Editing a minibinder against the Fic protein of Aggregatibacter actinomycetemcomitans

The target is the cell filamentation protein Fic, or possibly one domain of it: MNTVNELKKVLDSKRPLDPVTTKSLQDDFMLRYNQASNAIEGNQLTLIETRVLLENGITAKGKPFKDHLDVINHREAINYLLDIVKAKESLQYRHY

The starting binder is: SELEEAVRAVRRAKTATEKFRHGTRAVAIIWREMGGSEEEVDELVDAASEIVEESSEDELAELLASSGDGNGFLLLPDLMLEIIARRRRRRQ

All structures and binding outcomes here are computed, not measured.

The first variant makes two binder edits, R11L and I30F. R11 in helix 1 hydrogen-bonds to target S37, rests on I40 and forms a salt bridge with E41, while I30 in helix 2 lies against target F29 and R32. With these edits, binding should weaken, so the starting design remains the parent, the best design so far. The complex cannot be modelled reliably. Leucine cannot make arginine's polar contacts and phenylalanine may crowd its site, so either could be responsible.

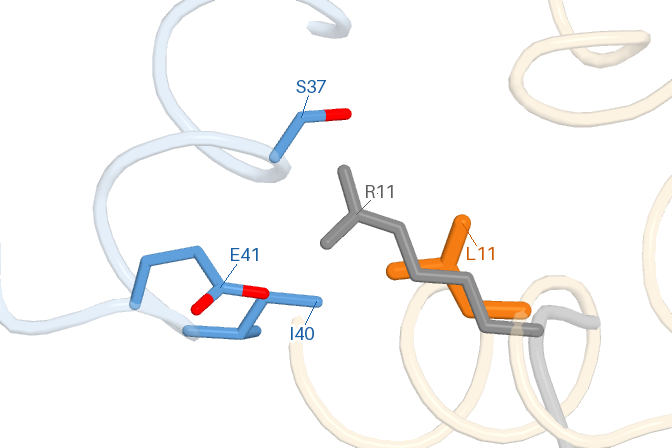
R11L overlaid on the parent's pose near target S37, I40 and E41, with the old side chain gray, the new one orange and target residues blue. In every panel, a dashed line is a polar contact in that particular model; some don't hold up in repeat predictions, and the text doesn't count them.

Next, R11Q changes the same arginine, alongside E62R and L63V at helix 4 positions with no steady target contact. This variant is predicted to underperform the parent and is dropped. Again there is no trustworthy pose. Glutamine is polar but, like leucine, uncharged, which suggests that the salt bridge to target E41 matters, though neither variant isolates it.

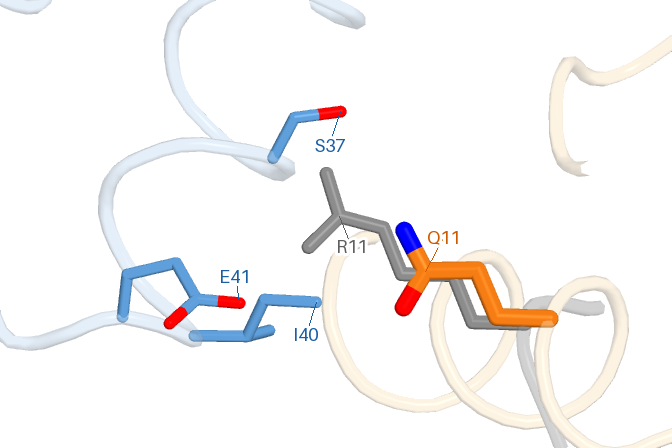
R11Q overlaid on the parent's pose, with target S37, I40 and E41.

A47F, S67Y and R89A come together. Binder A47 in helix 3 and S67 in helix 4 make no lasting contact, and R89 in helix 5 only grazes target P16. The edits improve predicted binding, and this becomes the parent. F47 now meets target L7, Y67 lies along K8, and A89 is free of the target. The pose shifts: binder I51 and E54 reach target L7 and T3, while the R11 hydrogen bond to target S37 and the L74 contact with target I78 disappear. Broader coverage of the target's first helix probably explains the gain, but no single edit can be credited.

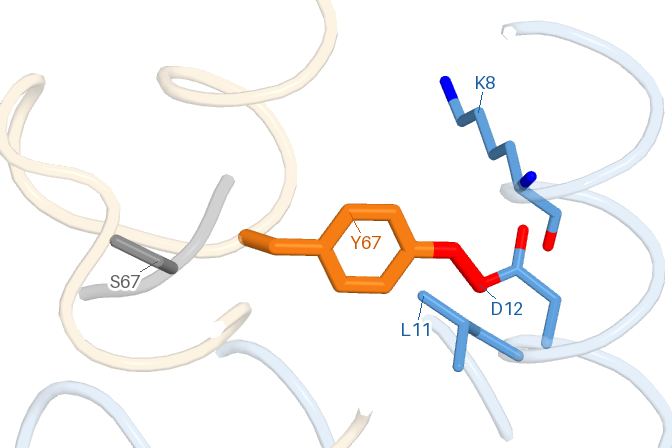
S67Y with target K8, L11 and D12.

E4W and S66W introduce two tryptophans. Binder E4 in helix 1 sits against target A36, A39 and I40, and S66 in helix 4 brushes target K8 and K88. Recognition of the target is expected to deteriorate sharply, so neither is kept. No dependable pose emerges. The small target alanines may let helix 1 approach too closely to fit a tryptophan, though W66 could also be at fault.

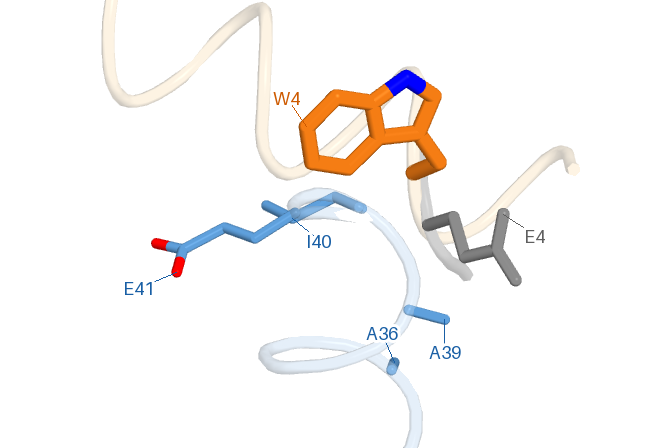
E4W overlaid on the parent's pose, with target A36, A39, I40 and E41.

P77M replaces a helix 5 proline that touches target F29. Predicted affinity stands far above the parent's, and the edit is carried forward. M77 spans target Q26, F29 and M30. Elsewhere, binder V7 gains target I40, Y67 gains V85 and N71 hydrogen-bonds to Y33, while E59 leaves target V4. The long, flexible, nonpolar side chain probably fills space that proline leaves empty, and removing proline may also steady the helix.

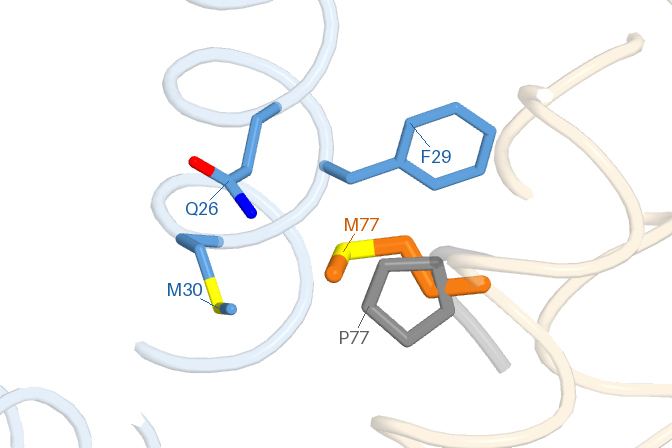
P77M with target Q26, F29 and M30.

M34V shortens a helix 2 residue that contacts target L25, D28, F29 and R32. The modelled interface is likely about as good as before, and the parent stays. V34 keeps only R32, and binder I30 loses target Y33. The contacts don't explain why this costs so little, but methionine's full reach seems dispensable here.

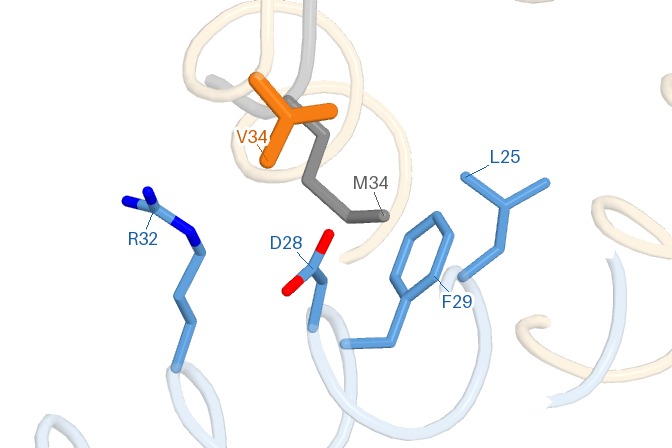
M34V with target L25, D28, F29 and R32.

Y67M changes the helix 4 tyrosine, which by now rests on target L11 and V85. With this edit, binding should weaken greatly, so the tyrosine is retained. M67 hardly reaches either residue and the pose shifts. Binder F47, L74 and E82 lose target L7, L81 and V10 respectively, while E59 gains a hydrogen bond to target N2. The broad, rigid ring seems to seat the binder in a way that a flexible hydrophobic chain cannot.

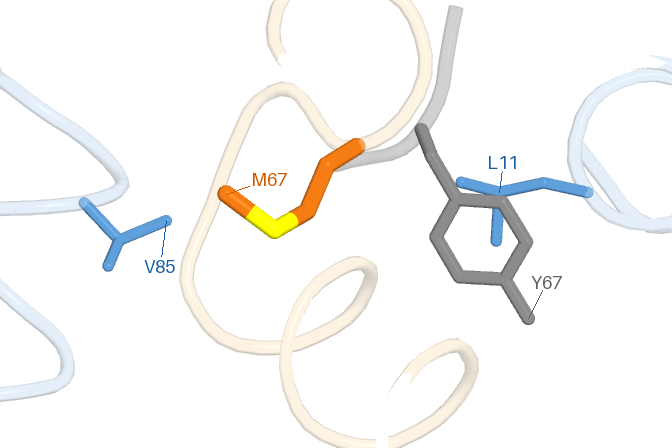
Y67M with target L11 and V85, the parent overlaid on the new pose.

The next variant combines E59A, G68S and E82R. Binder E59 in helix 4 has no regular partner, loop residue G68 skims target L81 and V85, and E82 in helix 5 touches target V10. It is predicted to bind less well than the parent and is set aside. Yet A59 grazes target V4, S68 meets L81, and R82 lies on V10 and L11, hydrogen-bonding to S13 and the L11 backbone. Among other changes, binder W31 and M34 lose target L25, and Y67 loses L11. Those hydrophobic contacts may be worth more than the new hydrogen bonds.

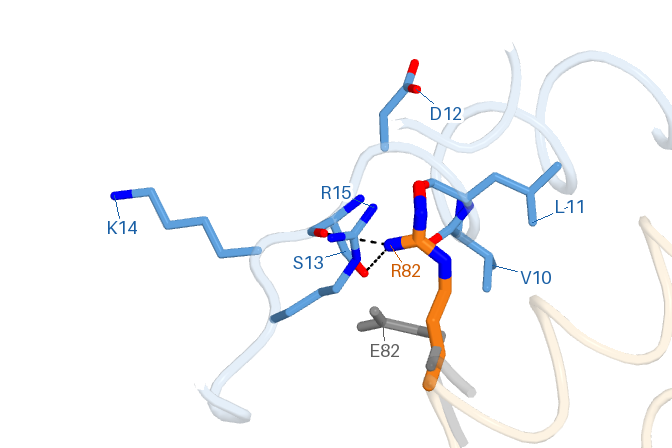
E82R with target V10, L11, D12, S13, K14 and R15.

M77A and A89R both fall in helix 5, where M77 covers target Q26, F29 and M30 and A89 has no stable contact. Together they impair predicted binding and are not kept. A77 no longer holds the target, while R89 picks up target L17. The emptied space at 77 is the likelier cause. Alanine favors helices, so this also hints that methionine offers more than the removal of proline.

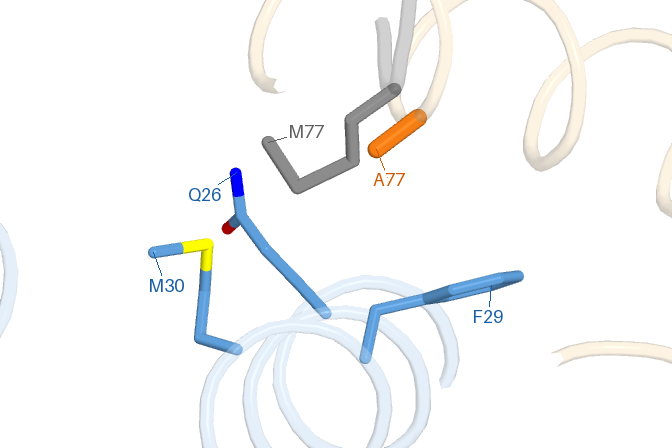
M77A with target Q26, F29 and M30.

W31Y and D69L alter a helix 2 tryptophan lying on target L25 and F29 and a loop aspartate touching target L81. Recognition is expected to continue largely unaltered, and the parent stays. Y31 keeps only F29, while L69 contacts target L81 and I84. Binder V7 loses target I40, and N71 its hydrogen bond to target Y33. Small gains and losses may cancel.

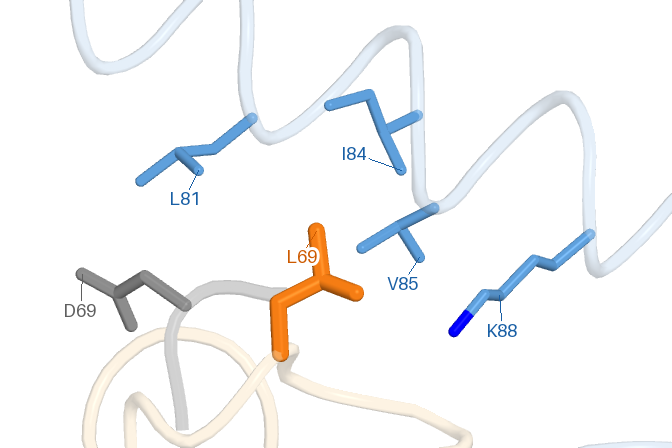
D69L with target L81, I84, V85 and K88, the parent overlaid on the new pose.

Next come E4N, I51N and Y67M. Binder E4 contacts target A36, A39 and I40, I51 in helix 3 covers T3 and L7, and Y67 rests on L11 and V85. Predicted affinity falls far below the parent's, and the variant is discarded without yielding a credible pose. Y67M is already very costly alone, so little can be concluded about the asparagines, although a polar amide would be an unlikely partner for target L7.

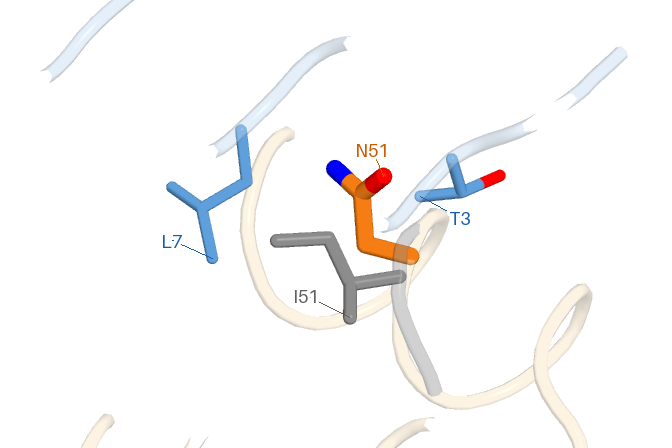
I51N overlaid on the parent's pose, with target T3 and L7.

M34N, F47L and L79Q change three hydrophobic binder residues. M34 lies across target L25, D28, F29 and R32, while F47 and helix 5's L79 both touch target L7. The modelled interface is likely much worse, so the parent is unchanged. The binder's placement is uncertain. Since position 34 tolerates valine, lost length there is an unlikely cause, leaving added polarity or thinner packing around target L7 as suspects.

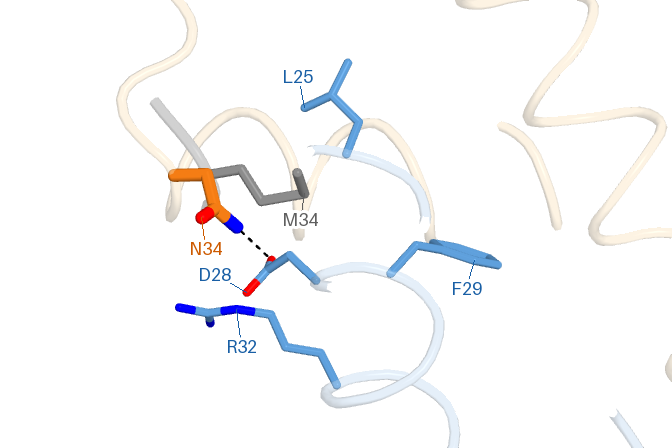
M34N with target L25, D28, F29 and R32.

E50K and A65I follow. Binder E50 in helix 3 sits near the like-charged target E6, and A65 in helix 4 has no consistent contact. With both applied, binding should strengthen, and this variant becomes the parent. K50 leans on target T3, while I65 stays off the target. Binder F47 gains target E6, E54 hydrogen-bonds to the T3 backbone, and Y67 trades its V85 contact for a hydrogen bond to D12. N71 loses its bond to target Y33. Relief of charge repulsion is a plausible reason, though an indirect effect of I65 cannot be excluded.

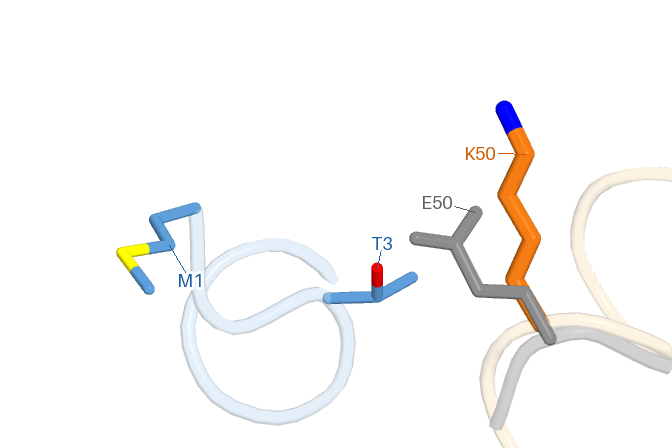
E50K with target M1 and T3.

E33Q and M77K replace a helix 2 glutamate that forms a salt bridge with target R32 and the methionine on target Q26, F29 and M30. The variant is predicted to fall short of the parent and is dropped. Q33 still hydrogen-bonds to R32, and K77 lies on F29 and M30 while hydrogen-bonding to Q26. The partners are the same, so the cost may come from losing a charge pair, placing a charge in a hydrophobic patch, or both.

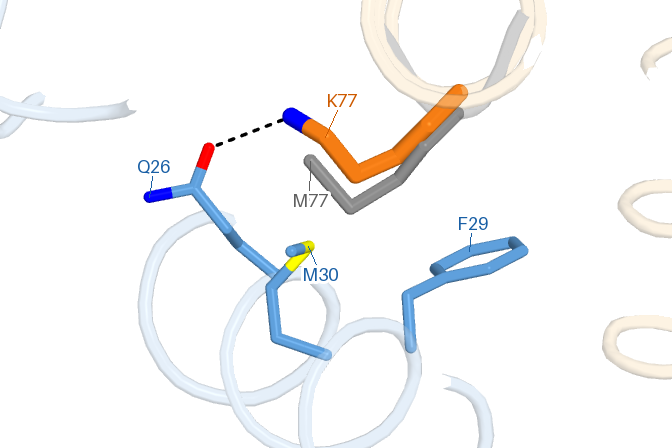
M77K with target Q26, F29 and M30.

V7N, I30D and M34Y sit close together on the target. Binder V7 in helix 1 touches target Y33 and I40, I30 touches F29, R32 and Y33, and M34 spans L25, D28, F29 and R32. These edits severely impair predicted binding and are not carried forward. No convincing pose is found. Asparagine and aspartate are probably costly to bury against the target's aromatic rings, and tyrosine may be too bulky, but the effects cannot be separated.

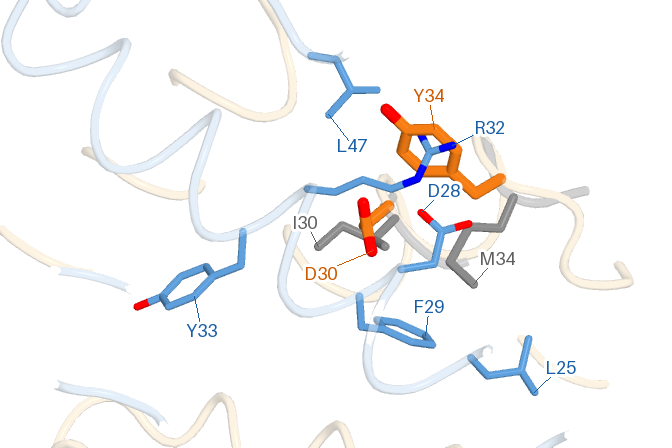
M34Y and I30D overlaid on the parent's pose, with target L25, D28, F29, R32, Y33 and L47.

E54S shortens a helix 3 glutamate that rests on target T3 and hydrogen-bonds to it, backbone included. Recognition is expected to stay about the same, so the parent is kept. S54 only brushes T3, which binder F47 and K50 also lose. Hydrogen bonds near the end of the target chain may add little because water can readily replace them.

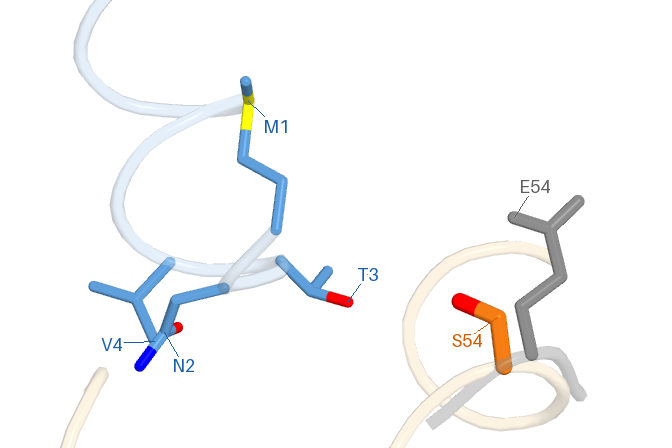
E54S with target M1, N2, T3 and V4.

F73V changes a helix 5 phenylalanine lying against target F29 and Y33. Predicted affinity stands below the parent's, and the edit is not kept. V73 holds only Y33. Binder L74 moves from target L81 and L82 to Y33, and D69 also loses target L81. Valine seems too small to bridge the two rings, and the neighboring packing rearranges.

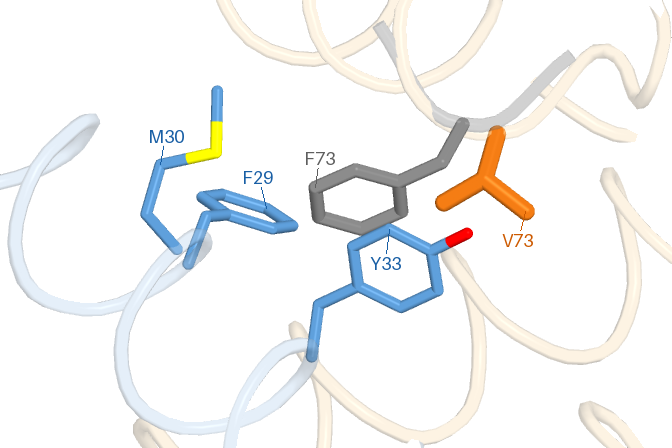
F73V with target F29, M30 and Y33.

The best design overall carries A47F, E50K, A65I, S67Y, P77M and R89A. It has a confidently modelled interface and is predicted to bind far better than the start: SELEEAVRAVRRAKTATEKFRHGTRAVAIIWREMGGSEEEVDELVDFASKIVEESSEDELAELLISYGDGNGFLLLMDLMLEIIARRRARRQ

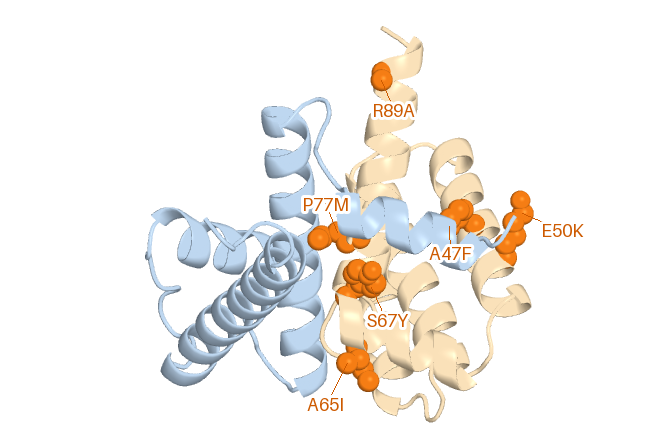
The final complex, with the target pale blue, the binder pale orange and side chains that differ from the start as orange spheres.

The predictions favor a binder that covers two largely hydrophobic patches. Around target F29, M30 and Y33, they favor a long nonpolar side chain at binder 77 and an aromatic ring at 73, with V7 and I30 probably best left hydrophobic. Around target L7 and L11, they favor tyrosine at binder 67, supported by F47, I51 and L79. The evidence for 67, 73 and 77 is firmest, since each has a single-edit test.

At the edges, the predictions lean toward compatible charges: binder R11 opposite target E41, E33 opposite target R32, and lysine in place of glutamate at 50, near target E6. Binder 34 tolerates valine and 54 tolerates serine, while tyrosine at 31 and leucine at 69 are tolerated together. The things to avoid are shrinking 73 or 77, replacing the ring at 67 with methionine and, less certainly, putting polar side chains into either patch or bulk at binder 4 and 66. Extra hydrogen bonds do not appear to make up for lost hydrophobic packing.